# Nanobody loops on the helices of ribosomal protein L22

The target is 50S ribosomal protein L22 from Thermoproteaceae, and the binder is a nanobody; each chain is numbered sequentially from its first residue.

Target sequence: MPSPLVLHRLLAVRSLALRRGVWFRVRPAARALIDAVIIHLRRGGRVKSPALIDALKRAVEEALSLAAPLRVKAKALGYAIAAKLGITVDEERAIALGIQWINTPKRYRGEMLLTWTVAP

Starting nanobody, the first incumbent: EVQLVESGGGVVQPGGSLRLSCAASGSISGLLLMAWYRQAPGKQRELVALIFAGGLTDSADSVKGRFTISRVNAKDTVYLQMNSLRPEDTALYYCYMLIYRGGDYPDYWGQGTLVTVSS

This is the structural model for those sequences.
């Protein structure tokens, strides 16, 4: 990716995590890496090393997984579950399904999903 | 496993200089960066300076122009040259290393070396 687009993306991820109050819950190594690369790119540097790129992608994924609001995470998850079940859902139903799945202990998830496939 | 050993801390008068050293030992492959952090009594640990494996450096605004991080020619040893020291620089200084290994990026901390700036 071009360096300006990478920088903008990293700043957006960091800002989102800060706004959601979860930045300091992100693993210290991931925070250190994201902040270091932001500094590097602001000085006109480039991200060329495959190891650095792979580490950065993982750190961003970790930060996004904590920073995404519950509704955004639930929506993405709900659409994925709906697709595997072969059902069509709108945005609000996707969010509801995702929230219910997140809150359902693993041993009860099969039973919970049946309520979505056999709705009256 | 990586071990970091700091040295060079001590007591110095305001305006003085110190040079901190950090030697890394163990099997080191996949270095991403090394850094110095510090923690003053009652405060959060904060980044002081960093150096990427490729040689680029940066430092916190509070020490910019006064502190310089450097690394000796492909060795896993870093230095922090601290000039124009102030009482607010008094802290325990930690060496930090971040590597990429096996699809993860583990970090390592040194034990810290104490810097005291007082008259």
């Amino acid at each position: 990716m071009p360096s300006p687009l990478v920088l903008h993306r990293l700043l957006a991820v960091r800002s989102l995590a800060l706004r959601r109050g979860v930045w300091f819950r992100v693993r210290p190594a991931a925070r250190a890496l994201i902040d270091a690369v932001i500094i590097h790119l602001r000085r006109g540097g480039r991200v060329k090393s495959p190891a650095l790129i792979d580490a950065l992608k993982r750190a961003v994924e970790e930060a996004l997984s904590l920073a995404a609001p519950l509704r955004v995470k639930a929506k993405a998850l709900g659409y994925a579950i709906a697709a595997k079940l072969g059902i069509t859902v709108d945005e609000e139903r996707a969010i509801a399904l995702g929230i219910q799945w997140i809150n359902t202990p693993k041993r009860y998830r099969g039973e919970m999903l049946l309520t979505w496939t056999v709705a009256p | 496993e990586v071990q970091l050993v700091e040295s060079g801390g001590g007591v110095v008068q305001p305006g003085g200089s110190l040079r901190l050293s950090c030697a890394a030992s163990g099997s080191i492959s996949g270095l991403l960066l090394m850094a110095w952090y510090r923690q003053a009594p009652g405060k959060q640990r904060e980044l002081v300076a960093l150096i990427f494996a490729g040689g680029l450096t940066d430092s916190a605004d509070s020490v910019k122009g006064r502190f310089t991080i450097s690394r000796v020619n492909a060795k896993d040893t870093v230095y922090l040259q601290m000039n124009s020291l102030r009482p607010e620089d008094t802290a325990l200084y930690y060496c930090y290393m971040l590597i990429y290994r096996g699809g993860d990026y583990p970090d390592y901390w040194g034990q810290g070396t104490l810097v005291t700036v007082s008259s």

Every structure and every verdict here was computed, with binding effects judged from modelled complexes; nothing was measured.

## CDR2 on the helix around Ala36

The first candidate carried p.Phe52Leu, in CDR2. It was predicted to be strongly damaging, and the incumbent stayed. In the incumbent, the binder's Phe52 rested against the target's Ala36 and His40. With leucine there, the model gave no placement it could trust. Leucine is smaller than phenylalanine but still hydrophobic, so the contacts alone don't explain so large a drop.

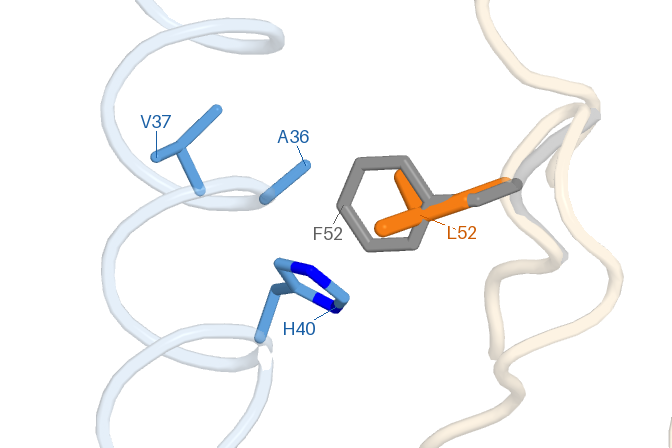
Close-up of p.Phe52Leu, with the old side chain in gray, the new one in orange and the target's Ala36, Val37 and His40 in blue. Dashes in these pictures mark polar contacts in a single prediction; only those that persist from model to model count as bonds in the text.

Next came p.Leu50His, also in CDR2 and tested on the same incumbent. It was expected to hurt badly, and it was dropped. Binder Leu50 had sat against the target's Ala36, a small nonpolar contact; the histidine version had no reliably modelled interface. A likely reason is polarity: histidine brings a polar ring to a spot where leucine had met only a methyl-bearing alanine.

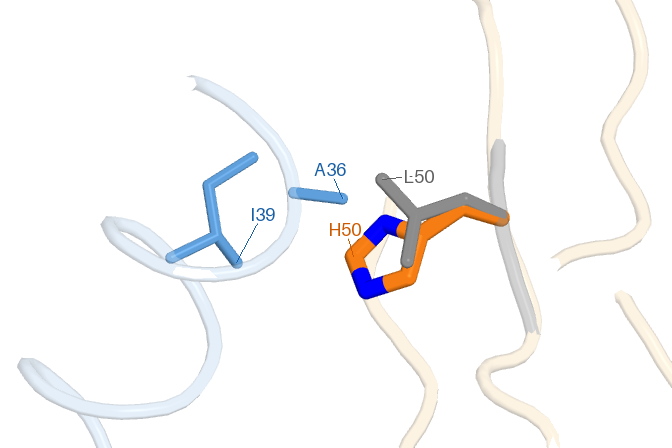
Close-up of p.Leu50His, the variant laid onto the earlier design's pose, with the target's Ala36 and Ile39.

## CDR3 along Arg58, Arg27 and Asp54

The third candidate carried p.Gly103Asp, in CDR3. It outperformed the incumbent in silico and took its place. The backbone of residue 103 hydrogen-bonded to the target's Arg58 both before and after. The neighboring Gly102 gained a backbone hydrogen bond to Arg58, and the binder's Tyr105 gained contact with the target's Leu33 while losing its hydrogen bond to Arg27. Placing a negative charge near a positive arginine may have helped, although no salt bridge from Asp103 was seen.

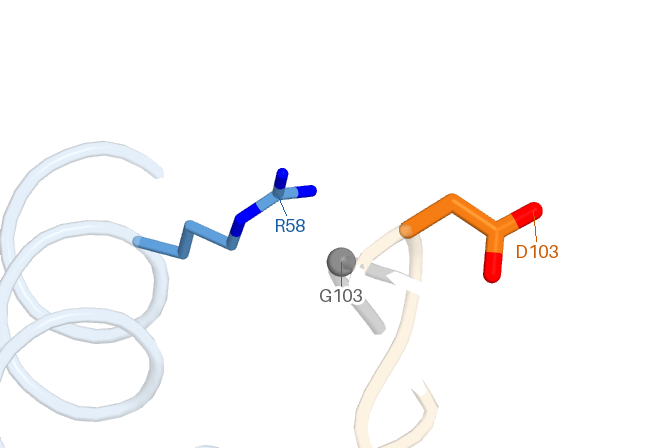
Close-up of p.Gly103Asp beside the target's Arg58.

On this new incumbent, the next candidate carried p.Tyr105Trp, in CDR3. Predicted binding was far weaker, so Asp103 was kept and the tryptophan was not. The incumbent's Tyr105 touched Arg27, Ala29, Ala30, Leu33, Ala55, Arg58 and Ala59 of the target, and hydrogen-bonded to Glu62 and to the backbone of Ala59. The tryptophan model could not be relied on to show any of this. Tryptophan keeps an aromatic ring but is bulkier and lacks tyrosine's hydroxyl, and either difference could matter.

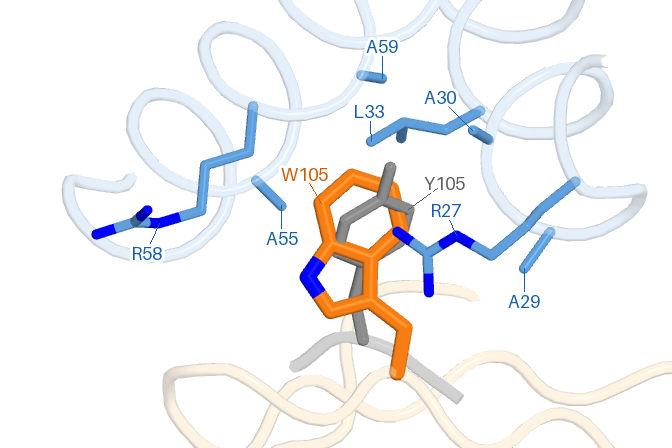
Close-up of p.Tyr105Trp, with the target's Arg27, Ala29, Ala30, Leu33, Ala55, Arg58 and Ala59.

Then p.Tyr100Asp, in CDR3. This was computed to be highly unfavorable, and the incumbent held. Binder Tyr100 had lain against the target's Ala51, Asp54 and Ala55, with a hydrogen bond to Asp54. Aspartate offers no aromatic surface, and it would bring a negative charge toward another negative charge. That plausibly explains why the predicted interface could no longer be trusted.

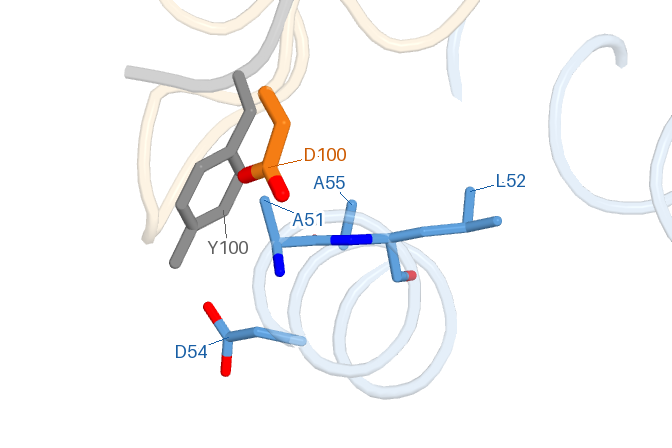
Close-up of p.Tyr100Asp, the variant laid onto the earlier design's pose, with the target's Ala51, Leu52, Asp54 and Ala55.

## Across all three loops, from His40 to Leu52

Back in CDR2, a candidate carried p.Phe52Met. It underperformed the incumbent by a wide margin in silico and went no further. Phe52 of the binder now touched the target's Ala36, His40 and Leu52. Methionine is hydrophobic too, but flexible and not aromatic, and its model gave no dependable interface. The loss of the ring is a possible cause; the contacts don't settle it.

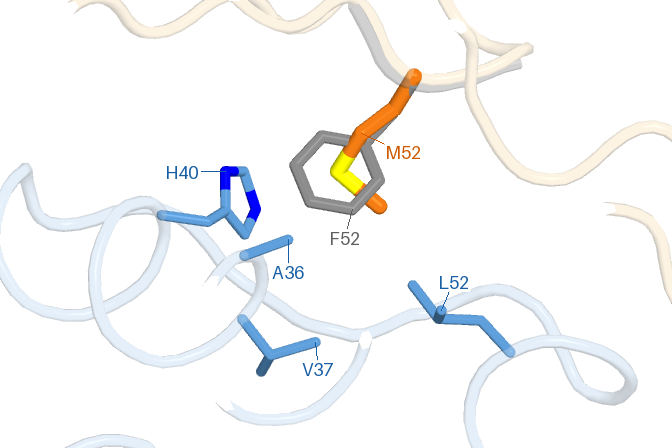
Close-up of p.Phe52Met, the variant laid onto the earlier design's pose, with the target's Ala36, Val37, His40 and Leu52.

The following candidate returned to CDR3 with p.Tyr100Arg. It was predicted to be severely damaging, and Tyr100 stayed. The side chain being replaced was the one that met Ala51, Asp54 and Ala55 and hydrogen-bonded to Asp54. Arginine could in principle pair with that aspartate, yet no trustworthy arrangement emerged. Opposite charge, it seems, did not make up for the lost aromatic ring.

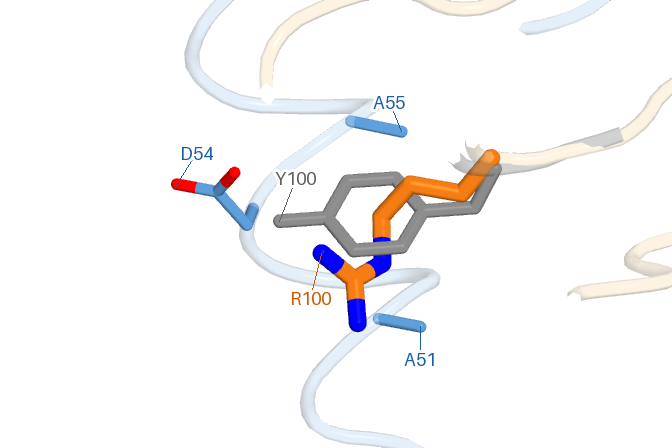
Close-up of p.Tyr100Arg, the variant laid onto the earlier design's pose, with the target's Ala51, Asp54 and Ala55.

In CDR1, p.Leu32Ile was tried. It was expected to hurt, and by a lot, so the incumbent was unchanged. Binder Leu32 sat on the target's Ala51 and Leu52. Isoleucine has the same atoms and similar greasiness, differing only in where it branches, yet the model lost its certainty about the interface. Shape may matter here, but the contacts offer no firmer explanation.

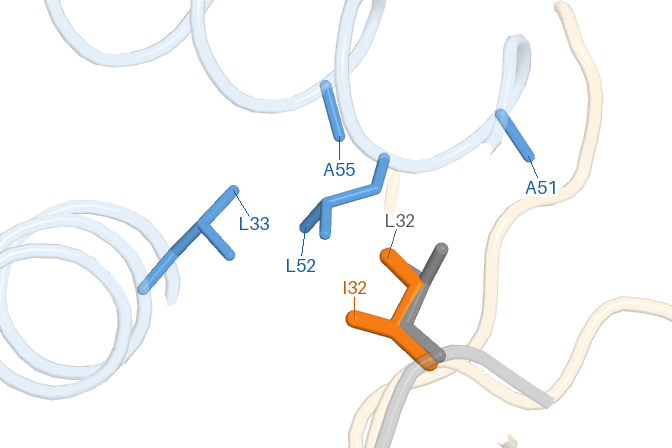
Close-up of p.Leu32Ile, with the target's Leu33, Ala51, Leu52 and Ala55.

CDR2 came up again with p.Leu50Tyr. Predicted binding was much weaker, and leucine remained. Its single partner was still the target's Ala36. Tyrosine is larger and carries a polar hydroxyl, as histidine had carried polar nitrogens, and neither yielded a believable complex. Both results would fit a small, nonpolar contact that has little use for polar groups.

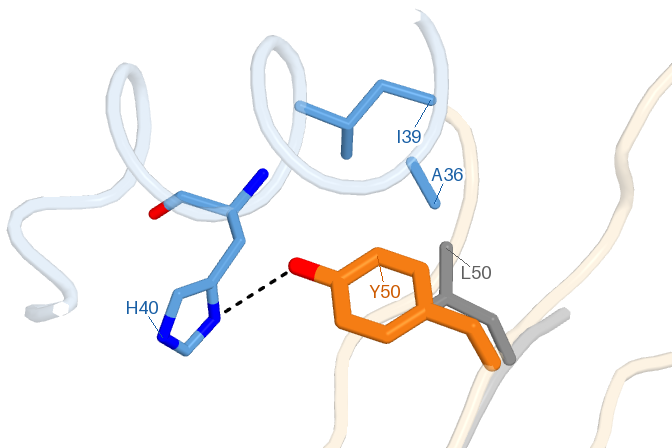
Close-up of p.Leu50Tyr, with the target's Ala36, Ile39 and His40.

## CDR3 from Ala29 to Glu62

Position 100 in CDR3 was next, with p.Tyr100Gly. The change was computed to be very unfavorable, and the incumbent was retained. Glycine has no side chain to fill the place of Tyr100 against the target's Ala51, Asp54 and Ala55, or to replace its hydrogen bond to Asp54. Losing all of that at once is a reasonable explanation for the unreliable model.

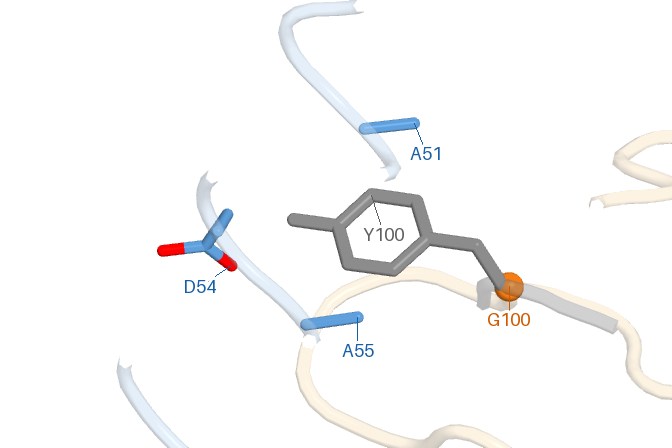
Close-up of p.Tyr100Gly, the variant laid onto the earlier design's pose, with the target's Ala51, Asp54 and Ala55.

Another CDR3 candidate carried p.Asp104Asn. It fell far behind the incumbent in silico and was set aside. The binder's Asp104 formed a salt bridge with the target's Arg27. Asparagine is nearly the same size but has no charge, so it cannot form one. This close swap suggests that the negative charge itself was valuable, though the variant's own contacts could not be read with any assurance.

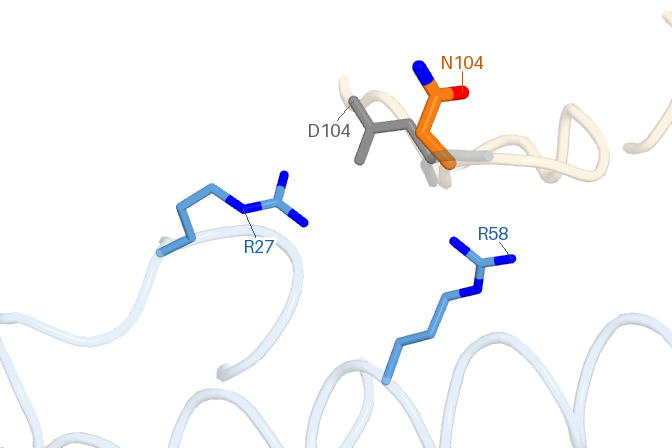
Close-up of p.Asp104Asn, with the target's Arg27 and Arg58.

Still in CDR3, the next candidate carried p.Leu98Ile. It was predicted to be advantageous, and it became the new incumbent, now holding Asp103 and Ile98. Residue 98 touched the target's Ala29 and Leu33 before and after, so its own contacts don't explain the gain. Elsewhere, binder Leu32 picked up the target's Leu33, and binder Phe52 picked up Val37. Those extra nonpolar contacts may have contributed.

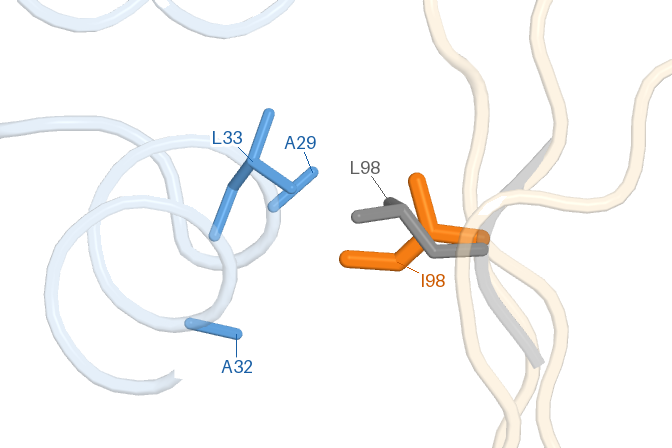
Close-up of p.Leu98Ile, with the target's Ala29, Ala32 and Leu33.

With the background changed, p.Tyr105Trp came round a second time. Again it was expected to be heavily damaging, and again it was left behind. Tyr105 in this incumbent contacted Arg27, Ala29, Ala30, Leu33, Ala55 and Ala59 of the target and hydrogen-bonded to Glu62. The tryptophan complex was no more convincing than before. The extra bulk and the missing hydroxyl remained the plain suspects, still not separated.

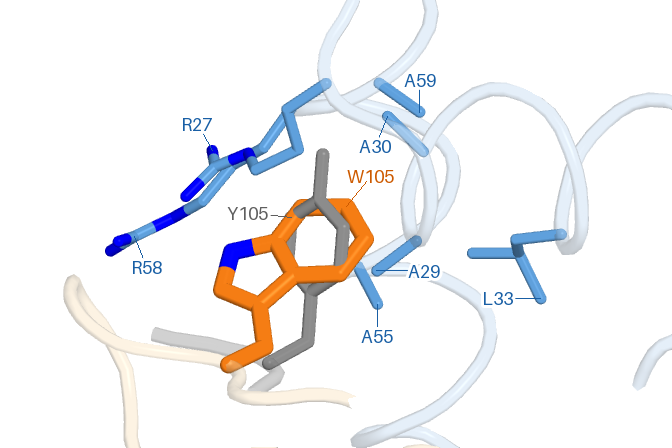
Close-up of p.Tyr105Trp on the later incumbent, with the target's Arg27, Ala29, Ala30, Leu33, Ala55, Arg58 and Ala59.

A subtler version followed: p.Tyr105Phe, which removes only the hydroxyl. Predicted binding was again far weaker, and tyrosine stayed. This time the contacts could be compared. Phenylalanine kept every packing partner and added Arg58, but the hydrogen bond to the target's Glu62 was gone, as was the one from the binder's Asp103 backbone to Arg58. The ring alone was not enough, which points to the hydroxyl as important.

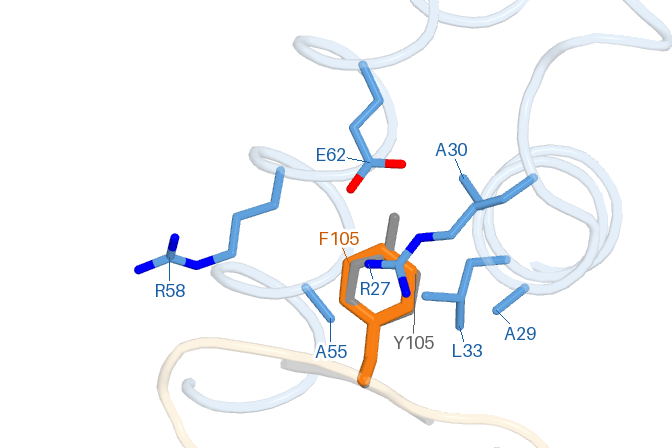
Close-up of p.Tyr105Phe, with the target's Arg27, Ala29, Ala30, Leu33, Ala55, Arg58 and Glu62.

## From the CDR1 leucines back to CDR2

In CDR1, a candidate carried p.Leu33Ser. It was computed to be strongly unfavorable and was not kept. The binder's Leu33 had only grazed the target's Leu33 and Ala36, so the size of the penalty is surprising. Serine is smaller and polar, a poor match for nonpolar neighbors, but such slight contact explains only part of the result.

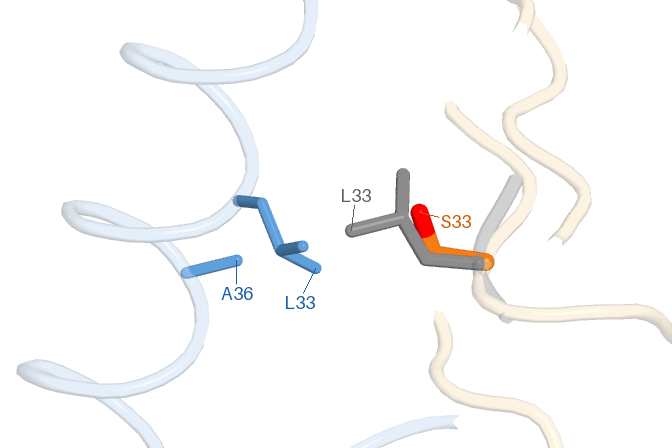
Close-up of p.Leu33Ser, the variant laid onto the earlier design's pose, with the target's Leu33 and Ala36.

Then p.Tyr105Lys, in CDR3. It was predicted to hurt greatly, and the incumbent survived. Lysine could in principle have met the target's Glu62 through charge, but it has no aromatic ring and would add a positive charge near Arg27. No dependable interface was modelled, in keeping with a position that needs both the ring and the hydroxyl.

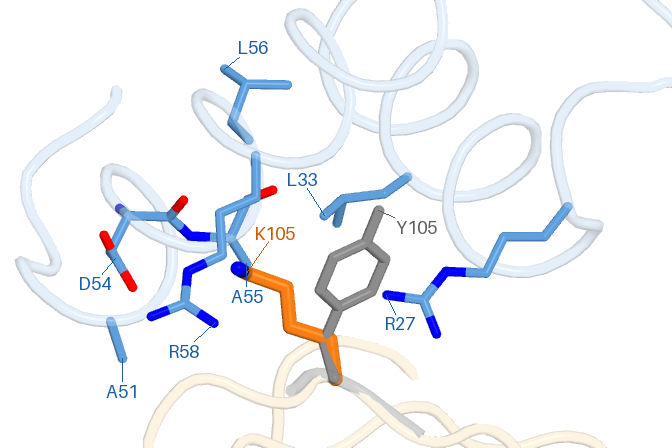
Close-up of p.Tyr105Lys, the variant laid onto the earlier design's pose, with the target's Arg27, Leu33, Ala51, Asp54, Ala55, Leu56 and Arg58.

CDR1 supplied the next candidate, p.Leu32Phe. It trailed the incumbent badly in silico, and Leu32 was kept. That leucine now touched the target's Leu33, Ala51 and Leu52. Phenylalanine is also hydrophobic but larger, and the model could not place the complex securely. As with isoleucine, greasiness alone did not suffice; size or shape may be the limit.

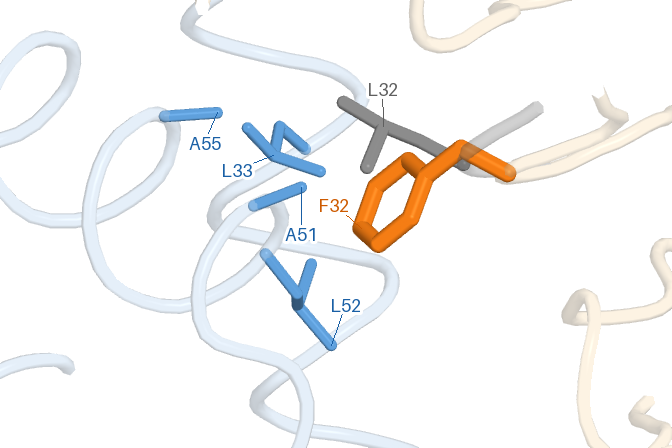
Close-up of p.Leu32Phe, the variant laid onto the earlier design's pose, with the target's Leu33, Ala51, Leu52 and Ala55.

The next candidate changed CDR3 with p.Tyr96Gly. It was expected to be very harmful, and Tyr96 remained. The binder's Tyr96 rested against the target's Ala32. Glycine takes that whole side chain away, and the predicted complex lost its credibility. Missing aromatic surface is the simplest reading.

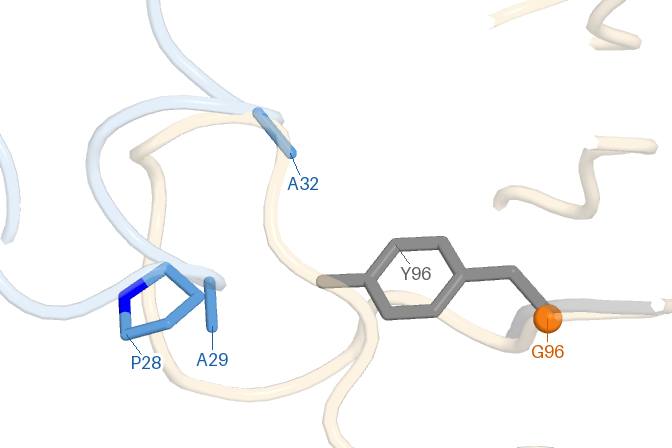
Close-up of p.Tyr96Gly, the variant laid onto the earlier design's pose, with the target's Pro28, Ala29 and Ala32.

The next candidate brought back p.Phe52Leu, in CDR2, now alongside Asp103 and Ile98. This time it was predicted to be favorable, and it replaced the incumbent. Leu52 of the binder kept the contacts with Ala36, Val37 and His40 and added the target's Leu52, while binder Leu33 now met the target's Ala32. The same mutation had failed on the starting design, so its effect depended on its surroundings. Which of the two earlier changes mattered, or whether both did, was not tested.

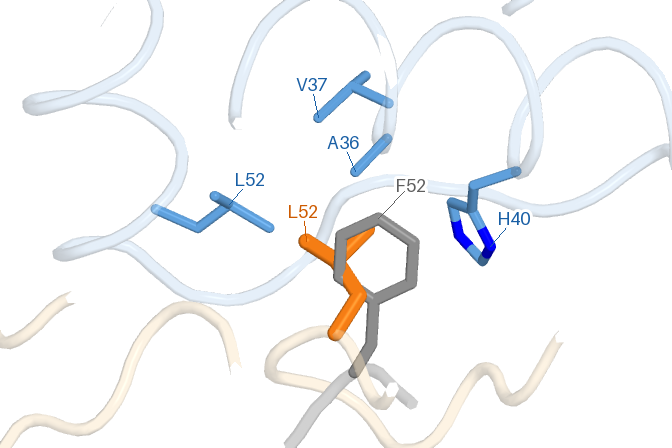
Close-up of p.Phe52Leu on the later incumbent, with the target's Ala36, Val37, His40 and Leu52.

That last candidate was the best overall: p.Phe52Leu + p.Leu98Ile + p.Gly103Asp, predicted to be far better than the starting design.

Final nanobody sequence: EVQLVESGGGVVQPGGSLRLSCAASGSISGLLLMAWYRQAPGKQRELVALILAGGLTDSADSVKGRFTISRVNAKDTVYLQMNSLRPEDTALYYCYMIIYRGDDYPDYWGQGTLVTVSS

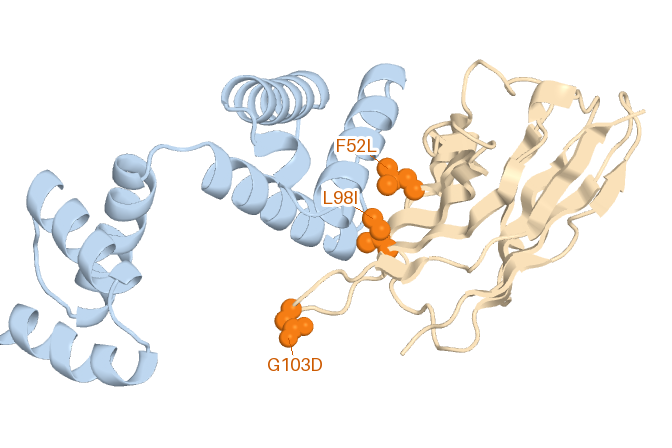
The whole final complex, with the target in pale blue, the binder in pale orange and the side chains that differ from the start as orange spheres.

## What this target wants from a binder

The predictions favor tyrosine at binder position 105, where a ring lies among the target's alanines and arginines and a hydroxyl reaches Glu62; tryptophan, phenylalanine and lysine all fell far short. They also favor tyrosine at 100, against Ala51, Asp54 and Ala55, where neither charge nor glycine could stand in. At 96, only the loss of the whole side chain was tested, and it was costly.

Negative charge suits the arginine side. Asp104 pairs with Arg27 and should keep its charge, and Asp103 beside Arg58 was favored over glycine. Asp58 also pairs with Arg43, but it was never varied.

The alanine-rich helices want nonpolar side chains of the right shape. Leucine was favored at 32, 33 and 50, and polar replacements at 33 and 50 are best avoided. Isoleucine was favored over leucine at 98, for reasons the contacts leave open. Position 52 carries the clearest caution: leucine was predicted to fail in one background and succeed in another, so a rejected mutation can deserve a second look once its neighbors have changed.